The target was the Type III restriction endonuclease subunit R from Campylobacterota.

Target sequence, possibly a single domain of the protein: MEKHQNISWWHKQNDSGKDNFAVEYFDTQEKKERLFYPDFIIKTVDNKIYLVDTKKDATAKSTETKDKAEALQKWIKENQDKYELEIIGGIVISKYPNWLIHFSDVYIYENSDDWNIFLN

Starting nanobody, numbered sequentially along the chain: QVQLVESGGGLVQAGGSLRLSCGASGTDSRIDDAGWYRQASGKQRELVASINSGGRTNYADSVKGRFTISRDNAKNTVYLQMNSLKPEDTAVYYCKAFVRVGSRYTLYWGQGTQVTVSS

This is the structural model for those sequences.
Amino acid sequence: MEKHQNISWWHKQNDSGKDNFAVEYFDTQEKKERLFYPDFIIKTVDNKIYLVDTKKDATAKSTETKDKAEALQKWIKENQDKYELEIIGGIVISKYPNWLIHFSDVYIYENSDDWNIFLN
Amino acid sequence: QVQLVESGGGLVQAGGSLRLSCGASGTDSRIDDAGWYRQASGKQRELVASINSGGRTNYADSVKGRFTISRDNAKNTVYLQMNSLKPEDTAVYYCKAFVRVGSRYTLYWGQGTQVTVSS
Repeated sequence: MEKHQNISWWHKQNDSGKDNFAVEYFDTQEKKERLFYPDFIIKTVDNKIYLVDTKKDATAKSTETKDKAEALQKWIKENQDKYELEIIGGIVISKYPNWLIHFSDVYIYENSDDWNIFLN
Repeated sequence: QVQLVESGGGLVQAGGSLRLSCGASGTDSRIDDAGWYRQASGKQRELVASINSGGRTNYADSVKGRFTISRDNAKNTVYLQMNSLKPEDTAVYYCKAFVRVGSRYTLYWGQGTQVTVSS
């Protein structure tokens, strides 16, 4: 991650720390309740928290990524009012020379309008 | 195939203690976020205690100071120590946990274990 003047700090999550953040989702293919840990928590100097999960393009197209992405947006919508800072989250992919984030409520990988420049 | 198996229930006099255990079966399975729920006859199932993968705990108000949730990751087991038991603690106690197999965490419920507290 290149140094970005708007980033205050960032943290790569693992699944064993007390400060870890996990999201529950329903796996629509296997009909099971699951959870996942987004890869990064990023704090910006303008008092925003980003909850991001990075994916390669092939994985970003998967139904499981769609299930995770939409569950993350649902969590953010339900919890935004509980915190004094703005919470943003989504799937991040690399499209050289840019990183792109998807944070729309409905995850459609092929809809190019839903992908926004992230931490350029 | 993963299963959660509770044990340690039974009949105990008021003021007594019991320790419940919840173990996960399955090759290379690991209990992640977990909790104990209970359901008394004619009532809704309620959360008793929870513990996340990092060890942070939460308790229902009705059991704070009397019950302790803990985990032993080496034994792949979650425990509920129940002290100072009251007749109103009588219920079927269920283990709920997300269990990791490979890169995926999936929710399971145990079959339940009966706890009966006599006056």

All structures and changes in binding described here were computational predictions, not laboratory measurements.

The first round combined Y105R and T106S in CDR3, and the variant underperformed the starting design in silico by a wide margin. The binder's Tyr105 had hydrogen-bonded to the target's Asp15, rested against Leu35 and Tyr37, and paired its backbone with that of Leu35. The neighbouring Thr106 had touched the target's Lys32 and hydrogen-bonded to Arg34. The variant could not be placed reliably, and the loss could not be assigned to either mutation.

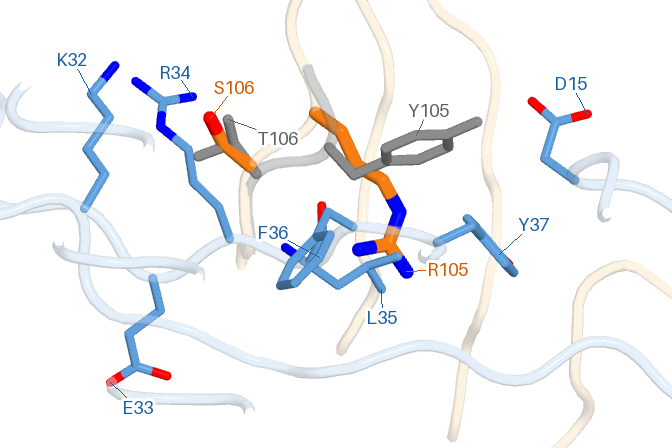
Y105R and T106S overlaid on the earlier pose near target Asp15 and Lys32 to Tyr37, with old side chains in gray, new ones in orange and target residues in blue. Dashes in these pictures mark polar contacts in a single prediction; some don't hold up in repeat predictions, and the text doesn't count them.

With S53K in CDR2, the modelled interaction became weaker. Ser53 had hydrogen-bonded to the target's Tyr37 and the backbone of Asp15. Lysine reached the backbones of Asn14 and Asp15 and lay against Tyr37, but no longer hydrogen-bonded to it. Its charge found no salt bridge, which may have made it a poor trade for serine.

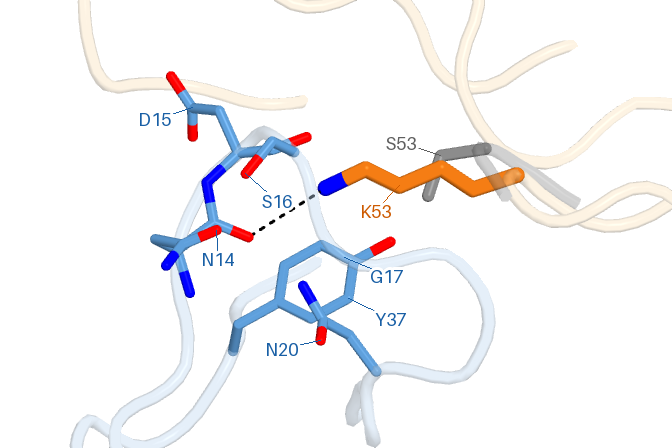
S53K beside target Asn14, Asp15 and Tyr37.

Y105W was predicted to be very harmful, and the complex lost any dependable arrangement. Tryptophan is aromatic like tyrosine, but its broader ring system may not have fitted among the target's Asp15, Leu35 and Tyr37.

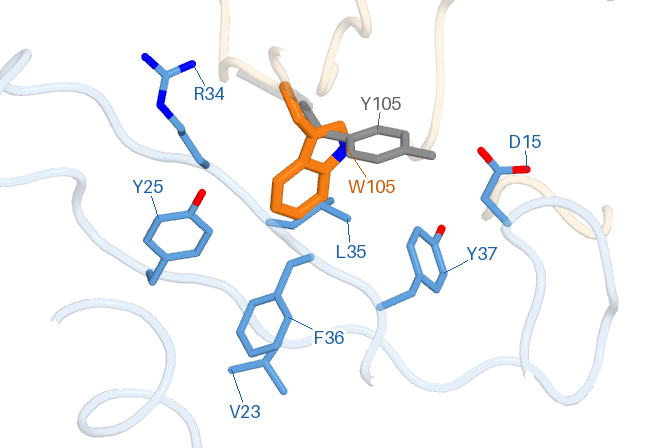
Y105W overlaid on the earlier pose, near target Asp15, Leu35 and Tyr37.

In the next round, Y108L greatly weakened the modelled interaction. Tyr108, at the end of CDR3, had made no persistent contact with the target, so the contacts did not explain why the variant's placement became uncertain. The tyrosine may have supported the shape of the loop.

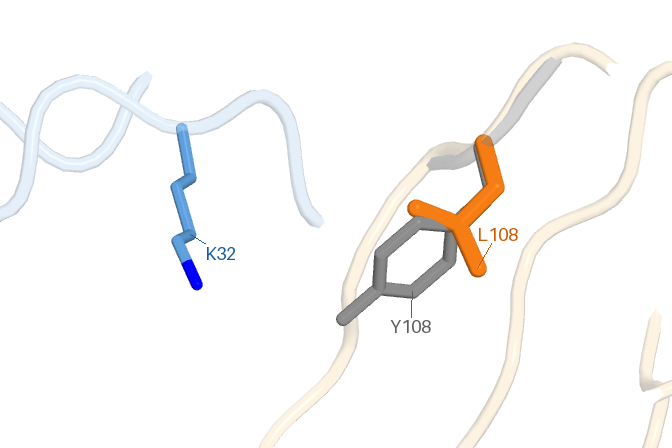
Y108L overlaid on the earlier pose, with target Lys32.

Y105F also underperformed severely in silico, yielding no trustworthy complex. Phenylalanine retains the ring that had met the target's Leu35 and Tyr37, but lacks the hydroxyl available to Asp15. This suggested that a wholly nonpolar side chain was ill suited to a site bordered by a carboxylate.

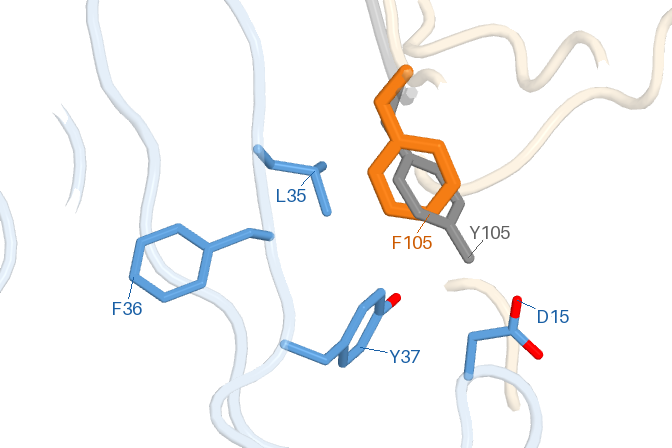
Y105F overlaid on the earlier pose, near target Asp15, Leu35 and Tyr37.

D33P in CDR1 together with L107A in CDR3 outperformed the starting sequence in silico, and the variant became the working design. Proline kept the contact with the target's Leu35, while alanine preserved the backbone pairing and packing with Glu33. Elsewhere, the binder's Lys96 gained salt bridges to the target's Glu24 and Glu33, although the binder's Arg30, Asp32 and Ser53 gave up polar contacts around Asp15 and Tyr37. Removing a charge beside a leucine, or making room near Glu33, could each have helped, but the round did not separate them.

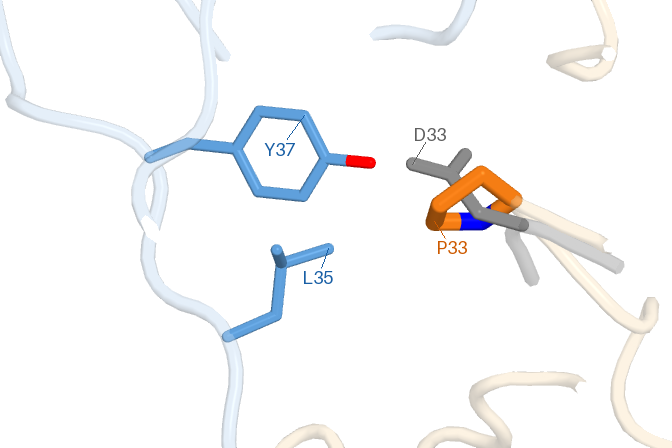
D33P beside target Leu35 and Tyr37.

R104K in CDR3 was predicted to be harmless but no help, and was not retained. Like arginine, lysine formed a salt bridge with the target's Glu64 while lying against the similarly charged Arg34. The binder's Arg56 also exchanged a salt bridge to the target's Asp19 for contact with Lys18. Either basic side chain appeared adequate at position 104.

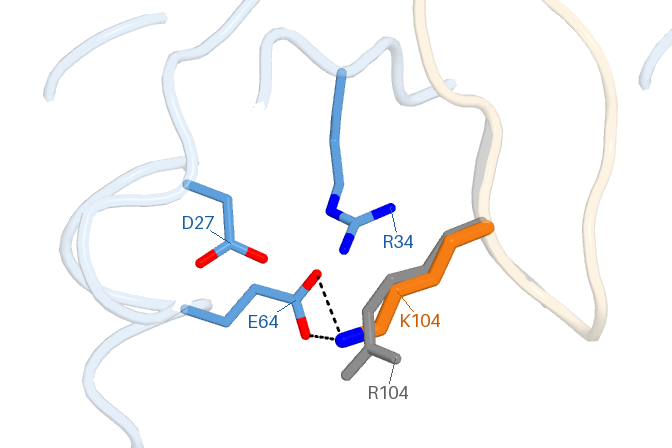
R104K with target Asp27, Arg34 and Glu64.

Pairing R56S in CDR2 with Y105R left the modelled interaction essentially unchanged, and the working design stood. Serine gave up the bonds that Arg56 had made to the target's Asp19 and the Lys18 backbone. Arg105 lost contact with the target's Tyr37 but kept its packing and backbone pairing with Leu35. Unless the effects cancelled, the lost contacts contributed little.

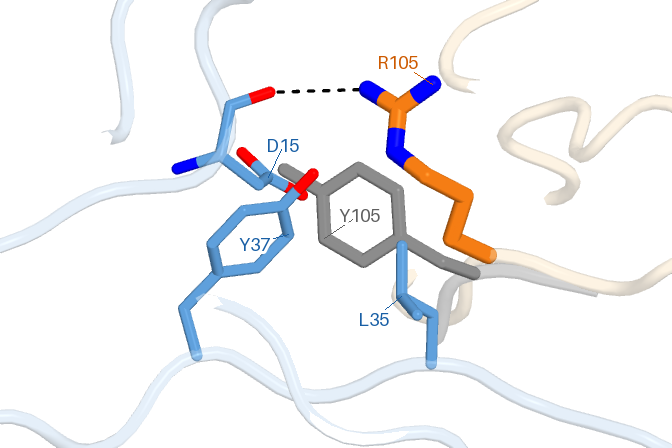
Y105R near target Asp15, Leu35 and Tyr37.

R30A in CDR1 likewise made no appreciable difference in silico and was set aside. In the working design, Arg30 only grazed the target's Ser16, so little was lost when alanine made no lasting contact.

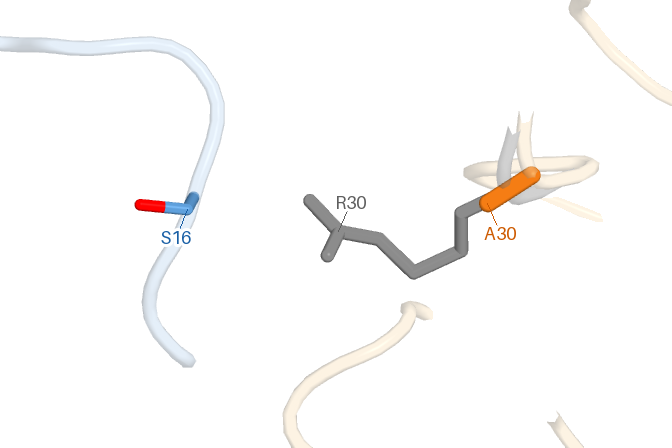
R30A near target Ser16.

The modelled interaction grew stronger with P33I, which was carried into the working design. Isoleucine, like proline, lay against the target's Leu35, and its branched hydrocarbon may have complemented that leucine better or freed the CDR1 backbone. The binder's Asp32 regained its hydrogen bond to the target's Tyr37, and the binder's Phe98 came to touch Glu33. Some contacts were lost, including those from the binder's Lys96 and Trp109 to the target's Glu24 and Glu33, respectively.

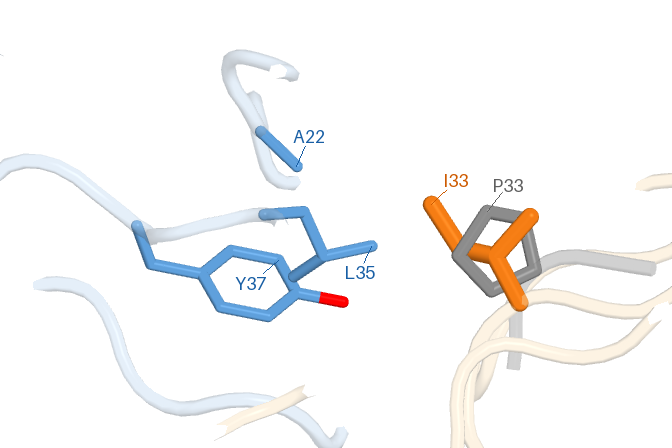
P33I among target Ala22, Leu35 and Tyr37.

R56S combined with K96S was predicted to be severely harmful, leaving no reliable binding geometry. Arg56 had contacted the target's Lys18, and Lys96 in CDR3 had formed a salt bridge with Glu33. Because R56S had been tolerated in another combination, the loss of the lysine's charge was the likelier cause, though it was not tested alone.

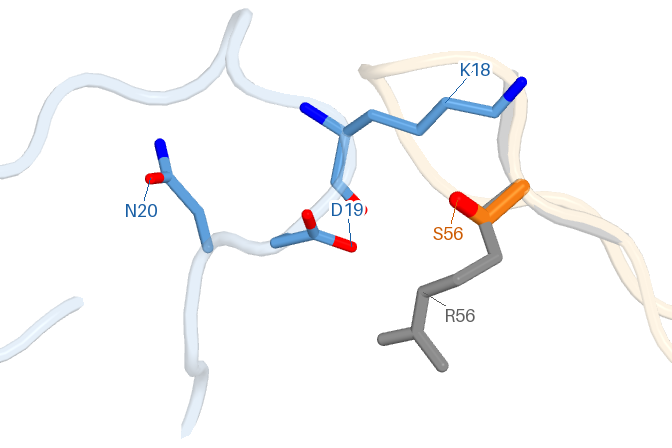
R56S overlaid on the earlier pose, beside target Lys18, Asp19 and Asn20.

A variant carrying F98E and Y105F in CDR3 underperformed the working design heavily in silico and could not be positioned with confidence. Phe98 had covered the target's Glu24, Glu33, Arg34 and Leu35, so glutamate would replace a broad nonpolar surface with a negative charge near acidic residues. However, Y105F had been damaging by itself in the starting design, leaving the share due to F98E unknown.

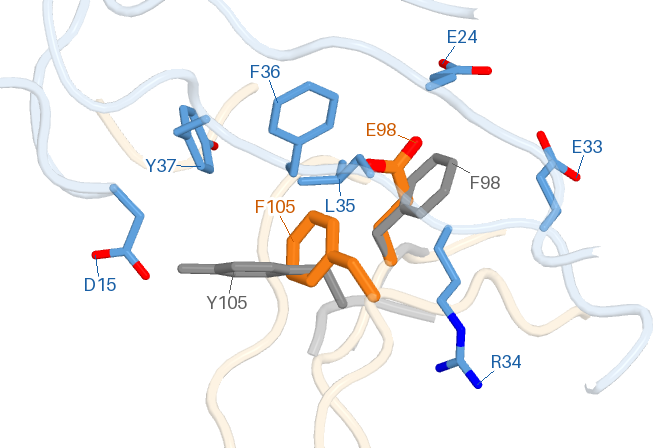
F98E and Y105F overlaid on the earlier pose, near target Asp15, Glu24 and Glu33 to Tyr37.

Y105R alone was predicted to be neutral, and tyrosine was kept. Arginine lost the hydrogen bond to the target's Asp15 but maintained the backbone pairing with Leu35 and lay along Leu35 and Tyr37. Neither a ring nor that hydrogen bond was therefore indispensable here. A side chain with a nonpolar body and a polar tip would account for all the variants at this position. The result also cast suspicion on T106S in the first round, although the background had since changed.

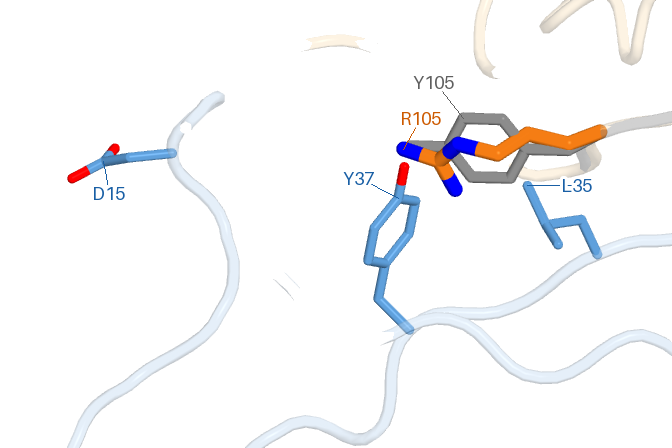
Y105R beside target Asp15, Leu35 and Tyr37.

With S53Y, the modelled interaction stayed about as strong, and the mutation was not adopted. Tyrosine traded the hydrogen bond to the target's Asp15 backbone for contact with Ser16, while the binder's Arg56 picked up a hydrogen bond to the target's Asn20 backbone. Size alone was thus an unlikely explanation for the earlier result with lysine.

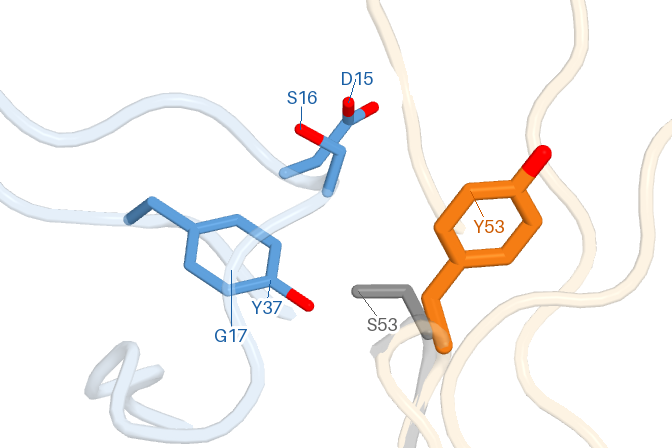
S53Y near target Asp15, Ser16, Gly17 and Tyr37.

A107Y made the modelled interaction much weaker. Tyrosine still paired its backbone with the target's Glu33 and lay against it, but the binder's Lys96 and Phe98 both lost their contacts with that glutamate. The bulky ring probably crowded them away. Consistent with this, the Lys96 salt bridge had first appeared in the round that shortened Leu107 to alanine.

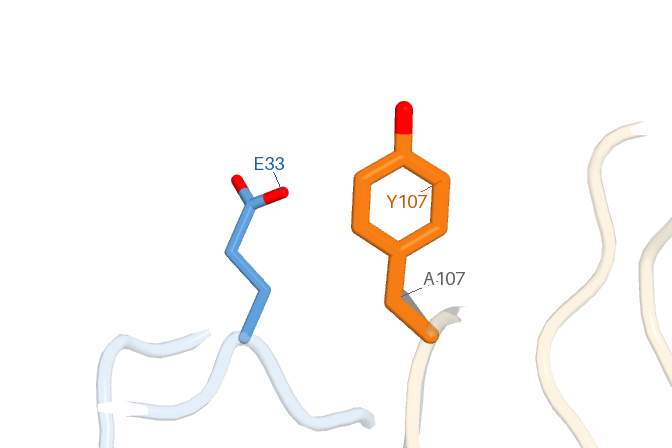
A107Y beside target Glu33.

G54M in CDR2 with T106S was predicted to be highly harmful, and no credible complex emerged. Gly54 had sat at the edge of contact with the target's Ser16, Gly17 and Lys18, where methionine might have clashed. Serine lacks the methyl group of Thr106, which may have aided packing with the target's Lys32 or steadied the loop. Both variants containing T106S had fared badly, but each carried another mutation.

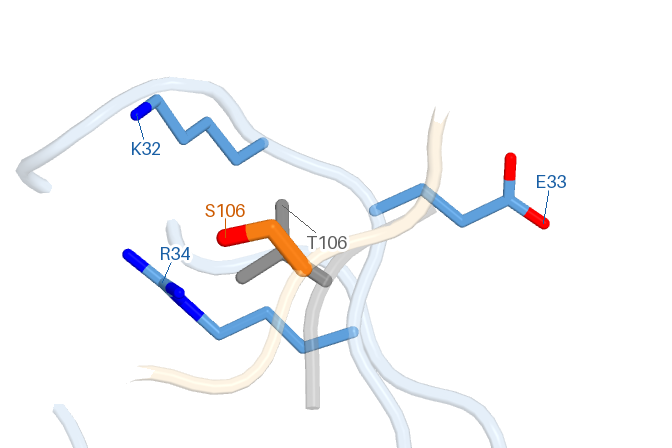
T106S overlaid on the earlier pose, near target Lys32, Glu33 and Arg34.

N52R in CDR2 and F98K together underperformed markedly in silico, again without a dependable placement. Asn52 had hydrogen-bonded to the backbone of the target's Lys18, and arginine would bring length and positive charge close to that lysine. Lys98 might have suited the target's Glu24 and Glu33, but it removed the ring lying over Arg34 and Leu35. Either mutation could have been responsible.

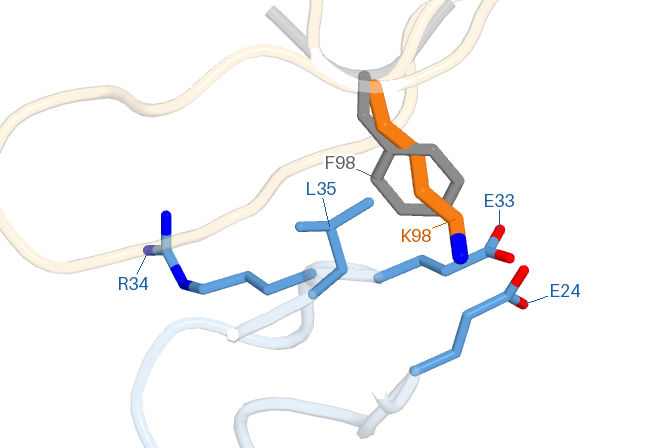
F98K overlaid on the earlier pose, near target Glu24, Glu33, Arg34 and Leu35.

D32I in CDR1 weakened the modelled interaction sharply. Asp32 had touched and hydrogen-bonded to the target's Tyr37, despite lying near the similarly charged Asp15. Isoleucine removed that repulsion but only brushed either residue. A short polar side chain seemed to suit the site, perhaps also by shaping CDR1, since an earlier working design had managed without the hydrogen bond.

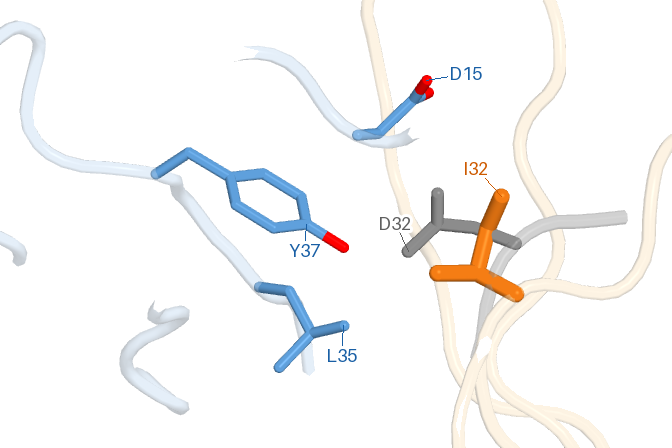
D32I near target Asp15, Leu35 and Tyr37.

The best design overall was the one reached with P33I. It differed from the start by D33I and L107A, far outperformed it in silico, and had a confidently predicted interface.

Final sequence: QVQLVESGGGLVQAGGSLRLSCGASGTDSRIDIAGWYRQASGKQRELVASINSGGRTNYADSVKGRFTISRDNAKNTVYLQMNSLKPEDTAVYYCKAFVRVGSRYTAYWGQGTQVTVSS

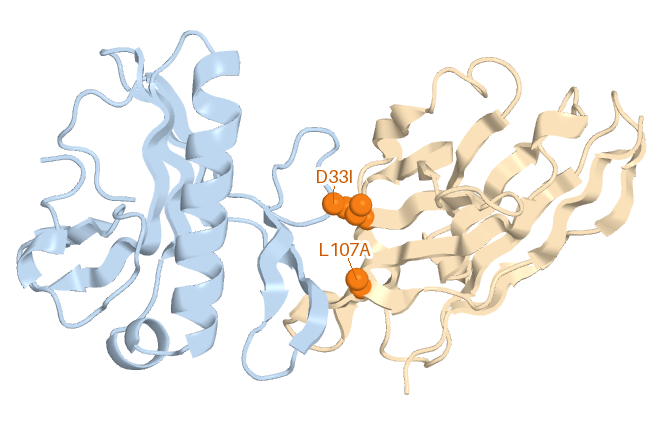
The final complex, with the target in pale blue, the binder in pale orange and the side chains that differ from the start as orange spheres.

Taken together, the predictions favored a binder whose CDR3 ran along the target strand from Lys32 to Leu35, with positions 105 and 107 pairing their backbones to Leu35 and Glu33. Position 105 accepted tyrosine or, in the improved designs, arginine. Position 107 did best with alanine, apparently leaving the binder's Lys96 and Phe98 room to reach the target's Glu33. Those residues and the binder's Thr106 seemed worth keeping, although they were changed only alongside other mutations. In CDR1, the predictions favored hydrophobic isoleucine at position 33 against the target's Leu35 and aspartate at position 32 beside Tyr37.

Around this core, either arginine or lysine served at binder position 104 opposite the target's Glu64. The binder's Asn52 and Ser53 met the backbone of the target loop from Asp15 to Lys18, and the binder's Arg100 formed an untested salt bridge with Asp15. Binder positions 30 and 56 appeared more permissive. The substitutions predicted to be best avoided were phenylalanine or tryptophan at 105, tyrosine at 107, isoleucine at 32, lysine at 53, and leucine at 108, even though the tyrosine there made no lasting contact with the target.